Mutating a minibinder against the phosphocarrier protein HPr

The target is the phosphocarrier protein HPr from Desulfovibrionales.

Target sequence: MNTTDAITKQVYIRNELGLHARPAAQIAQEAAKFSAHIKLKVGDMEADAKSVLDILSLAAARGKSITLQAHGQDAEKAVGHLERFFLDGFGES

Starting binder: SMRARVTRAVKDTLRLAKAGARDPGIDKARVHRKLRRLFRQLKRAARETDDPEDRRAYRMLMHEVVGVMKSVLGPAAVEGISFDD

A model of the two together, with the target as the first chain:
Amino acid sequence: MNTTDAITKQVYIRNELGLHARPAAQIAQEAAKFSAHIKLKVGDMEADAKSVLDILSLAAARGKSITLQAHGQDAEKAVGHLERFFLDGFGES
Amino acid sequence: SMRARVTRAVKDTLRLAKAGARDPGIDKARVHRKLRRLFRQLKRAARETDDPEDRRAYRMLMHEVVGVMKSVLGPAAVEGISFDD
């Protein structure tokens, strides 16, 4: 792990269906706007936040705690931007 | 629901495809059939949904599934695949 540029935040799944295809695609699309390497971690599992398939494989349900971690020049912006999606429940109930 | 079925199908299929790292003796034909089935399920979901954000997500997944087939099984594995209805 590169600690000089690493930004880490804890986020929670708030929407009823969790990380299904729609929010996974939204996360991947938004993450792709940043050059930072961005990971989502759940327990021992990790996903590249720029891959819809990887995110879906986490199968994170409502209430699940996820570690959002990024490193790179725009890592702080990336994490803040993505955190908003989690806080907003991905625009879903 | 369609959303839940797609999520489970992706998780189950990727678990099998990633298991290729477990043993070189994995049944590649079975993995290939499962990946193609997932592609068809995603294509059908994209066609049938009336939610444009869901449709976009399913199409993004279709492209990533093709990538997985190429990566695990080689470029011949995607021969004849069409993204068109």
């Amino acid at each position: 792990m590169n600690t000089t540029d690493a930004i880490t935040k804890q986020v929670y799944i708030r929407n009823e269906l969790g990380l299904h295809a729609r929010p996974a695609a939204q996360i991947a699309q938004e993450a792709a706007k940043f050059s930072a390497h961005i990971k989502l971690k759940v327990g021992d599992m990790e996903a590249d936040a720029k891959s819809v398939l990887d995110i879906l494989s986490l199968a994170a349900a409502r209430g699940k705690s996820i570690t959002l971690q990024a490193h790179g020049q725009d890592a702080e912006k990336a994490v803040g931007h993505l955190e908003r999606f989690f806080l907003d429940g991905f625009g879903e109930s | 629901s369609m959303r839940a079925r797609v999520t489970r199908a992706v998780k189950d299929t990727l678990r099998l495809a990633k298991a290729g790292a477990r043993d070189p003796g994995i049944d590649k034909a079975r993995v290939h059939r499962k990946l193609r089935r997932l592609f068809r399920q995603l294509k059908r979901a994209a066609r049938e949904t009336d939610d444009p954000e869901d449709r976009r997500a399913y199409r993004m997944l279709m492209h990533e599934v093709v990538g997985v087939m190429k990566s695990v099984l080689g470029p011949a594995a995607v021969e004849g695949i069409s993204f068109d209805d």

All structures and effects on binding described here are computed predictions, not measurements.

Step 1 makes A29R and R56Q in the binder. Ala29, on helix 2, has no lasting target contact, while Arg56, on helix 3, grazes the target's Gln29. The variant is expected to be a stronger binder and becomes the best design so far. Neither position gains a contact, but binder Val10 and Leu14 now meet the target's Ser57, and binder Arg3 no longer lies close to the target's Arg22. Snugger packing and less charge repulsion may help.

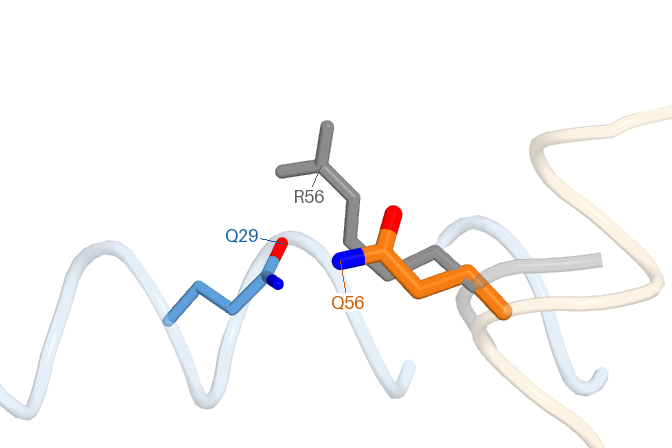
R56Q beside the target's Gln29, with the old side chain gray, the new one orange and target residues blue. In every panel, a dashed line is a polar contact in that particular model; the text follows the consensus of the predictions, so the two can differ.

Step 2 tries V10T and M60V. Val10, on helix 1, rests against the target's Leu53, Leu56 and Ser57, while Met60, on helix 3, spans its Ala25, Gln29 and Val52. The result is a large predicted loss. Thr10 keeps the same neighbors but brings a hydroxyl among leucines, and the shorter Val60 reaches only Val52. Either could weaken the hydrophobic packing.

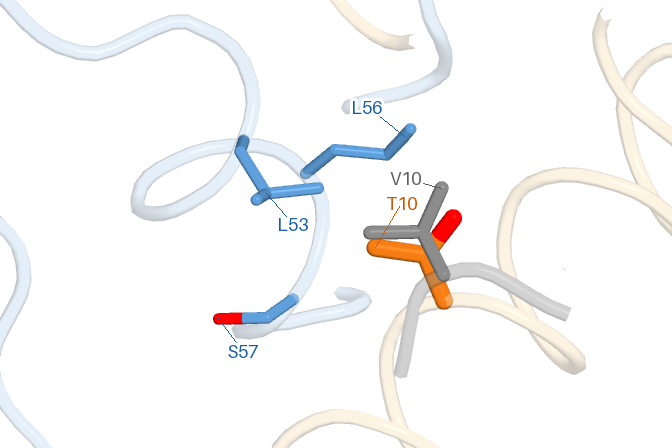
V10T with the target's Leu53, Leu56 and Ser57.

Step 3 pairs Y58F with L61Q on helix 3. Tyr58 contacts the target's Ala21, and Leu61 nestles against its Val52, Leu53 and Leu56. This variant is far less likely to bind, by the model, which cannot place it reliably. Burying a polar amide in that greasy patch is a plausible cause, though the missing tyrosine hydroxyl may also matter.

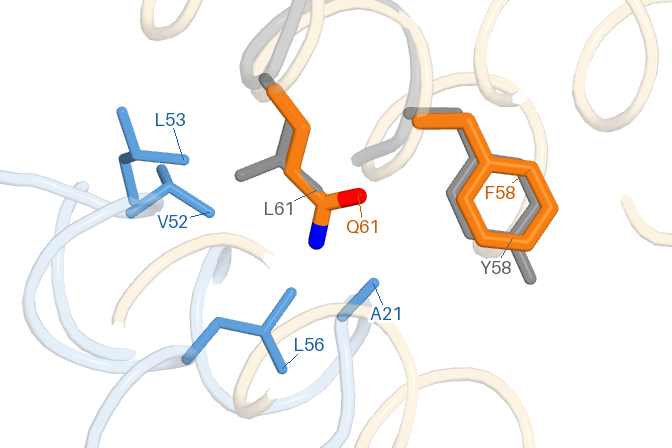
L61Q and Y58F, laid onto the earlier design's pose, with the target's Ala21, Val52, Leu53 and Leu56.

Step 4 introduces K11N and Q56N. Lys11 leans on the target's Ala59, and Gln56 skims its Gln29. Predicted affinity is essentially unchanged, so the best design so far stands. Asn56 hydrogen-bonds to Gln29, but Asn11 makes only glancing contacts and binder Thr7 loses its packing. These effects may cancel.

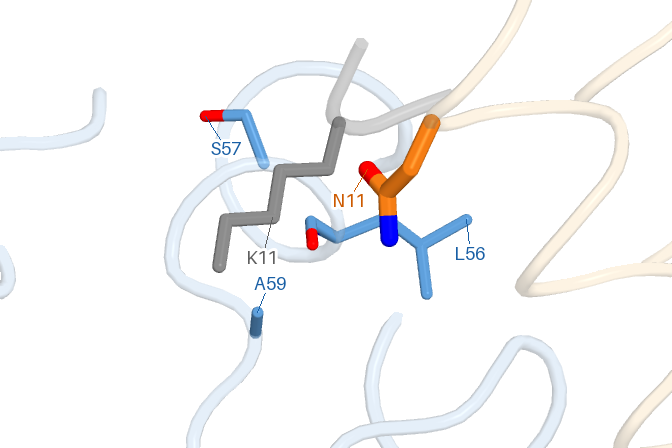
K11N with the target's Leu56, Ser57 and Ala59.

Step 5 combines R3S and K11Y on helix 1. Arg3 lies along the target's Leu17 and His20, with Lys11 at its Ala59. The pair is predicted to destabilize the complex greatly. Ser3 hydrogen-bonds to His20 but misses Leu17, Tyr11 meets Ser57 and Ala59, and binder Val10 slips off the target's Leu53 and Ser57. New salt bridges to the target's Arg22 apparently cannot make up for the lost packing.

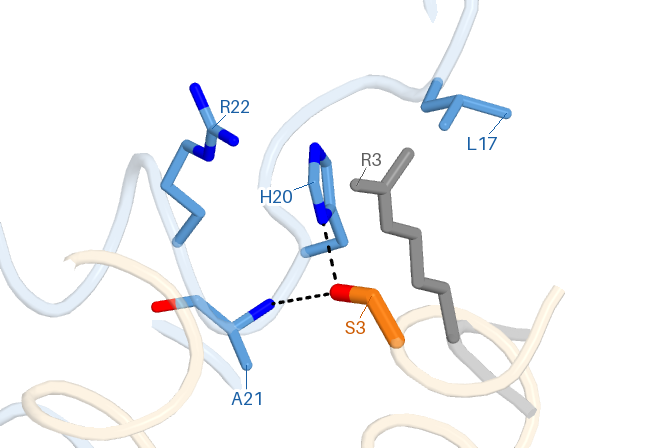
R3S with the target's Leu17, His20, Ala21 and Arg22.

Step 6 makes T7A and K11R. Thr7 touches the target's Leu56 and Ala59, sharing the latter with Lys11. A much weaker binder is expected. Ala7 loses touch with the target, and Arg11 only brushes Ser57 and Ala59. Alanine may be too small here, although the arginine could share the blame.

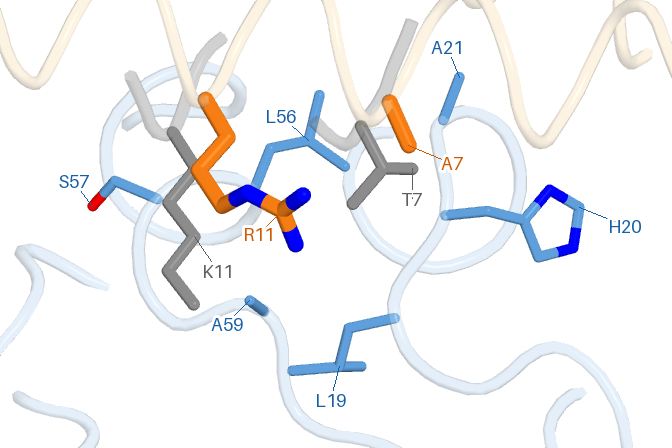
T7A and K11R near the target's Leu56, Ser57 and Ala59.

Step 7 tests T7V, K11I and V65L. Thr7 and Lys11 start from the same contacts, and Val65, on helix 3, adjoins the target's Leu53. The variant is about as likely to bind, by the model, and is not kept. Val7 shifts to the target's His20, Ile11 retains Ala59, and Leu65 makes only light contact with Leu53. Valine preserves threonine's branched shape, which may explain why it is tolerated.

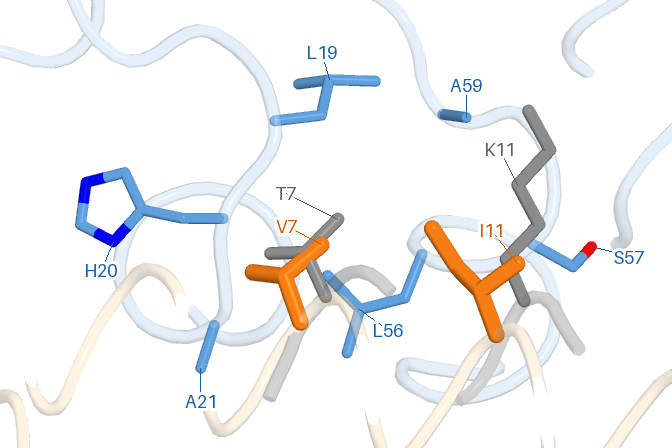
T7V and K11I near the target's His20, Leu56 and Ala59.

Step 8 brings A4R, T7A and G20A to helix 1. Of the old residues, only Thr7 holds the target, at Leu56 and Ala59. The mutations are expected to reduce affinity. Ala7 keeps Leu56 but loses Ala59, while Arg4 and Ala20 stay off the target. This again suggests, without isolating it, a need for some bulk at position 7.

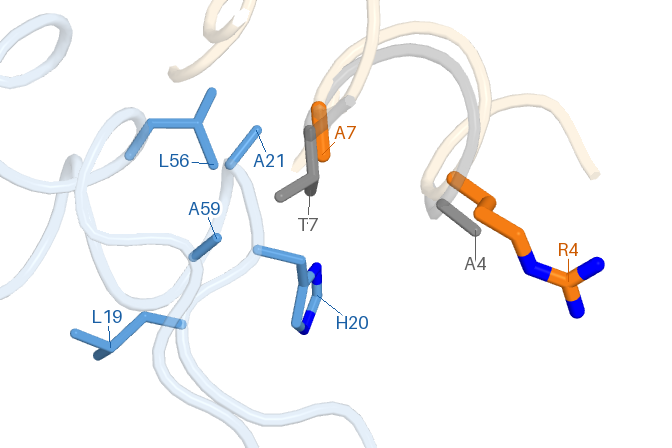
T7A and A4R near the target's His20, Leu56 and Ala59.

Step 9 makes E53Q and L61V. Glu53 forms a salt bridge with the target's Arg22, and Leu61 covers its Val52, Leu53 and Leu56. There is no clear predicted gain or loss, and neither mutation is retained. Gln53 stays against Arg22 without the charge, and Val61 keeps Val52 and Leu56. That salt bridge seems dispensable, and a smaller hydrophobic residue can apparently serve at 61.

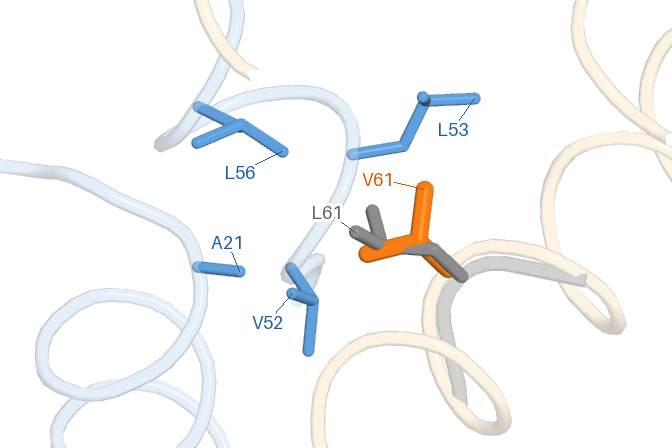
L61V with the target's Ala21, Val52, Leu53 and Leu56.

Step 10 tries R15P and G20A on helix 1. Arg15 brushes the target's Met45, whereas Gly20 is off the interface. The pair is predicted to stabilize the complex and joins the best design so far. Neither new residue holds the target, so contacts do not explain the result. Proline usually disrupts helices and alanine favors them, so the binder's own shape may be involved.

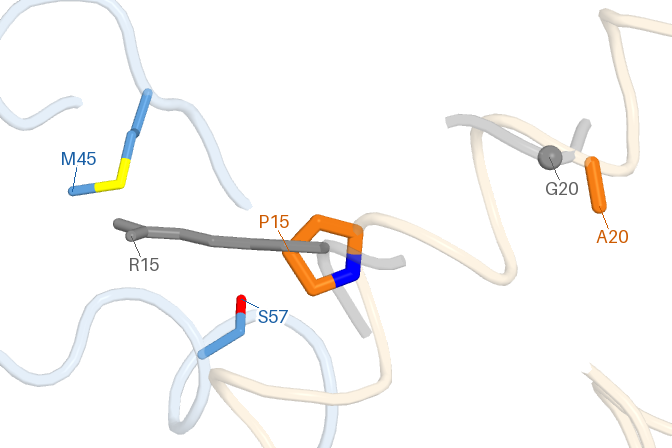
R15P and G20A with the target's Met45 and Ser57.

Step 11 introduces D12H on helix 1, Q41L on helix 2 and I81L in a loop, all at positions without persistent target contact. Together they are expected to enhance affinity, and all are carried forward. The new residues also stay clear of the target, leaving the cause unexplained.

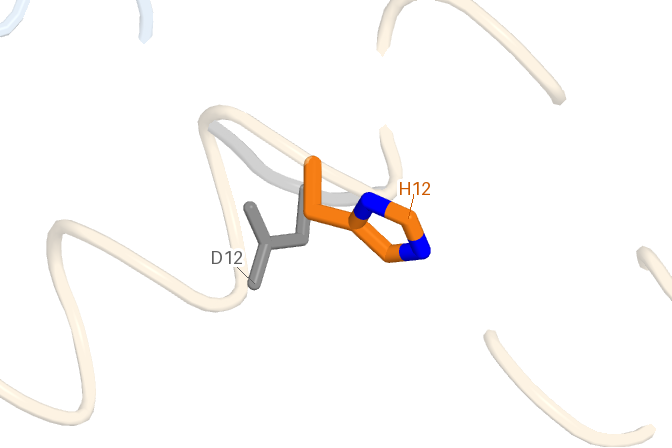
D12H, with no target residue near enough to draw.

Step 12 makes M2R, P15R and L41M, again replacing residues off the interface. This time the outcome is a predicted loss, with no new contacts to account for it. Restoring Arg15 might undo the benefit of step 10, but the other mutations prevent a firm conclusion.

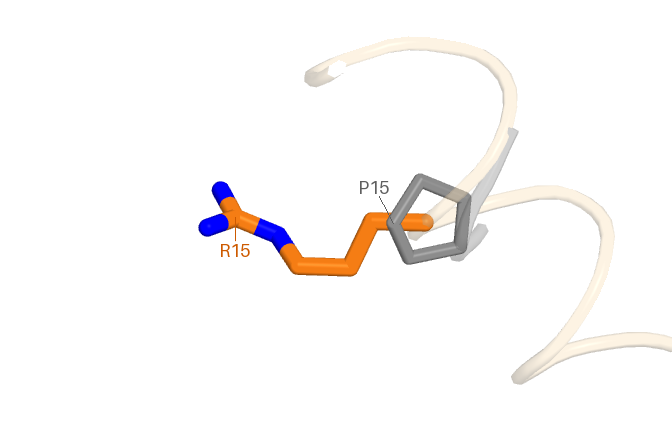
P15R, with no target residue within drawing range.

Step 13 combines R3V, V6Y and Q56N. Arg3 contacts the target's Leu17 and hydrogen-bonds to its His20, while Val6 and Gln56 graze its Leu56 and Gln29, respectively. The variant is expected to be a weaker binder. Tyr6 meets Leu56 and hydrogen-bonds to the backbone of the target's Ala21, but Val3 scarcely reaches His20, and binder Thr7 loses Leu56. As in step 5, shortening residue 3 may be costly.

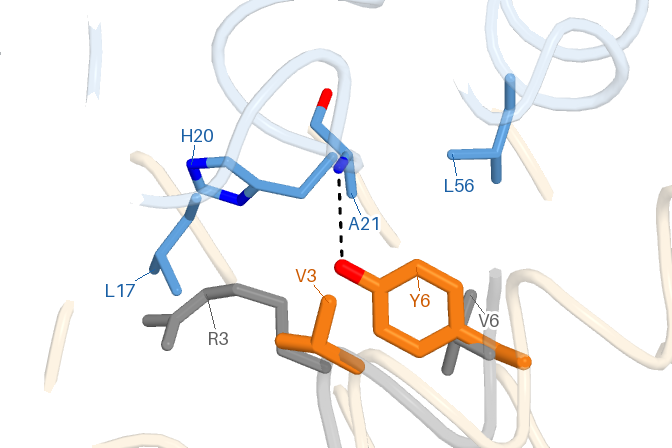
V6Y and R3V with the target's Leu17, His20, Ala21 and Leu56.

Step 14 tests E53M and E64S. Glu53 now lies against the target's Arg22 and hydrogen-bonds to its Gln26. Glu64 hydrogen-bonds to the target's Ser51 and the backbone of its Val52 and Leu53. Expected affinity hardly moves, and the variant is set aside. Met53 still contacts Arg22, while Ser64 merely rests on Leu53. The lost hydrogen bonds may be worth little on balance, since forming them means giving up bonds to water.

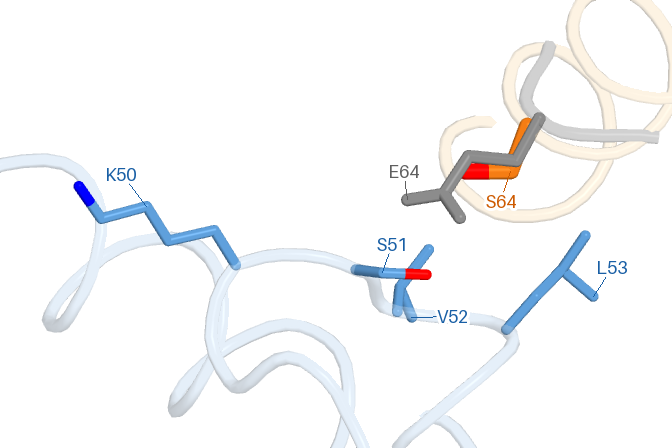
E64S with the target's Lys50, Ser51, Val52 and Leu53.

Step 15 makes V10M, Y58R and E64S. Val10 sits against the target's Leu53, Leu56 and Ser57, Tyr58 against its Ala21, and Glu64 in the network around its Ser51. The model rates this variant far less likely to bind and finds no dependable arrangement. Because E64S was tolerated in step 14, suspicion falls on the longer methionine or the charged arginine.

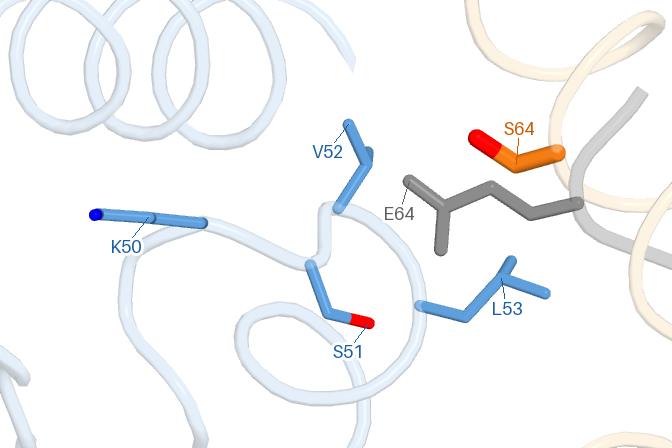
E64S beside the target's Lys50, Ser51, Val52 and Leu53.

Step 16 tries E53G, A57W and L61I. Glu53 contacts the target's Arg22 and Gln26, Ala57 its Ala21, and Leu61 its Val52, Leu53 and Leu56. These mutations are expected to reduce affinity sharply. Gly53 loses contact, Trp57 spreads over the target's Arg22, Ala25, Gln26 and Gln29, and Ile61 meets Ala21 and Val52 but neither leucine. The bulky tryptophan may wedge helix 3 out of place.

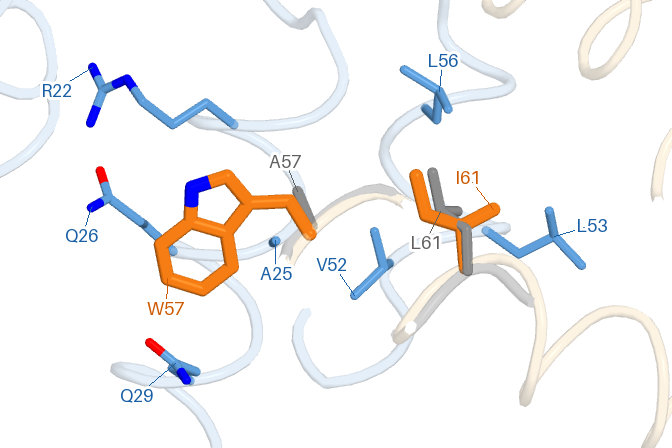
L61I and A57W with target residues including Arg22, Ala25, Gln26 and Val52.

Step 17 pairs D54Y with A57G. Asp54 forms a salt bridge with the target's Arg22, and Ala57 abuts its Ala21. The change is predicted to destabilize the complex. Tyr54 hydrogen-bonds to the target's His20, but the salt bridges from binder Asp54 and Asp51 both vanish, and Gly57 hardly reaches Ala21. Lost charge pairing, poorer packing or a more flexible helix could be responsible.

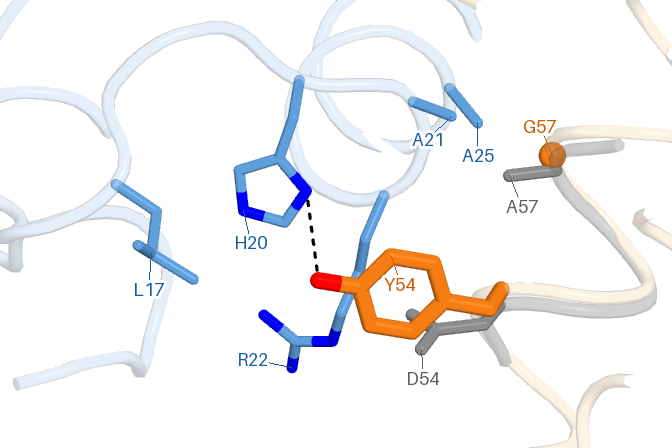
D54Y and A57G with the target's His20, Ala21, Arg22 and Ala25.

Step 18 introduces R3K, K11F and D54E. Arg3 contacts the target's Leu17 and His20, Lys11 its Ala59, and Asp54 its Arg22. An equally strong binder is expected, roughly, so nothing is adopted. Lys3 and Phe11 preserve the packing, while both salt bridges to Arg22 disappear. This suggests that length matters at position 3, and that lost bridges alone do not explain step 17.

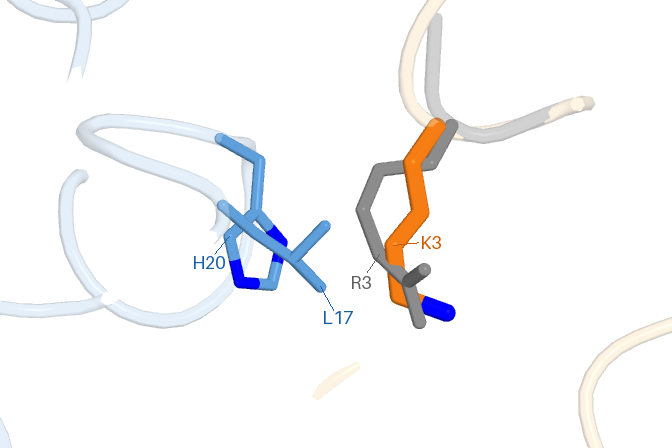
R3K with the target's Leu17 and His20.

The best design overall comes from step 11 and carries D12H, R15P, G20A, A29R, Q41L, R56Q and I81L. It is expected to be a much stronger binder than the start, although none of these residues firmly contacts the target.

Final binder: SMRARVTRAVKHTLPLAKAAARDPGIDKRRVHRKLRRLFRLLKRAARETDDPEDRQAYRMLMHEVVGVMKSVLGPAAVEGLSFDD

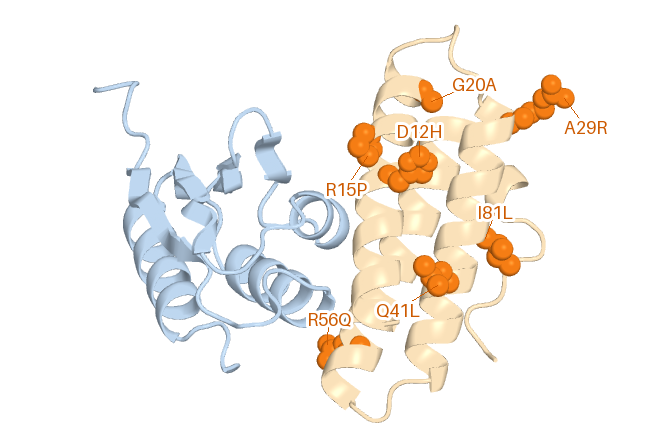
The final complex, with the target pale blue, the binder pale orange and side chains that differ from the start as orange spheres.

The predictions favor hydrophobic coverage of the target's Val52, Leu53 and Leu56 by binder helices 1 and 3, through Val10, Leu14, Met60, Leu61 and Val65. They also favor a long side chain such as arginine or lysine at binder position 3, a small branched one at 7, and Ala57 and Tyr58 against the target's Ala21. Around that core, binder Lys18 pairs with the target's Asp54, and binder Asp51 and Asp54 with its Arg22, though the latter bridges appear optional. Binder positions 11, 53 and 64 accept several substitutions.

Since mutations always came in groups, the warnings are inferences. The predictions disfavor polar residues at binder positions 10 and 61, shorter side chains at 3, 7 and 60, a longer one at 10, glycine or tryptophan at 57, and replacing Tyr58.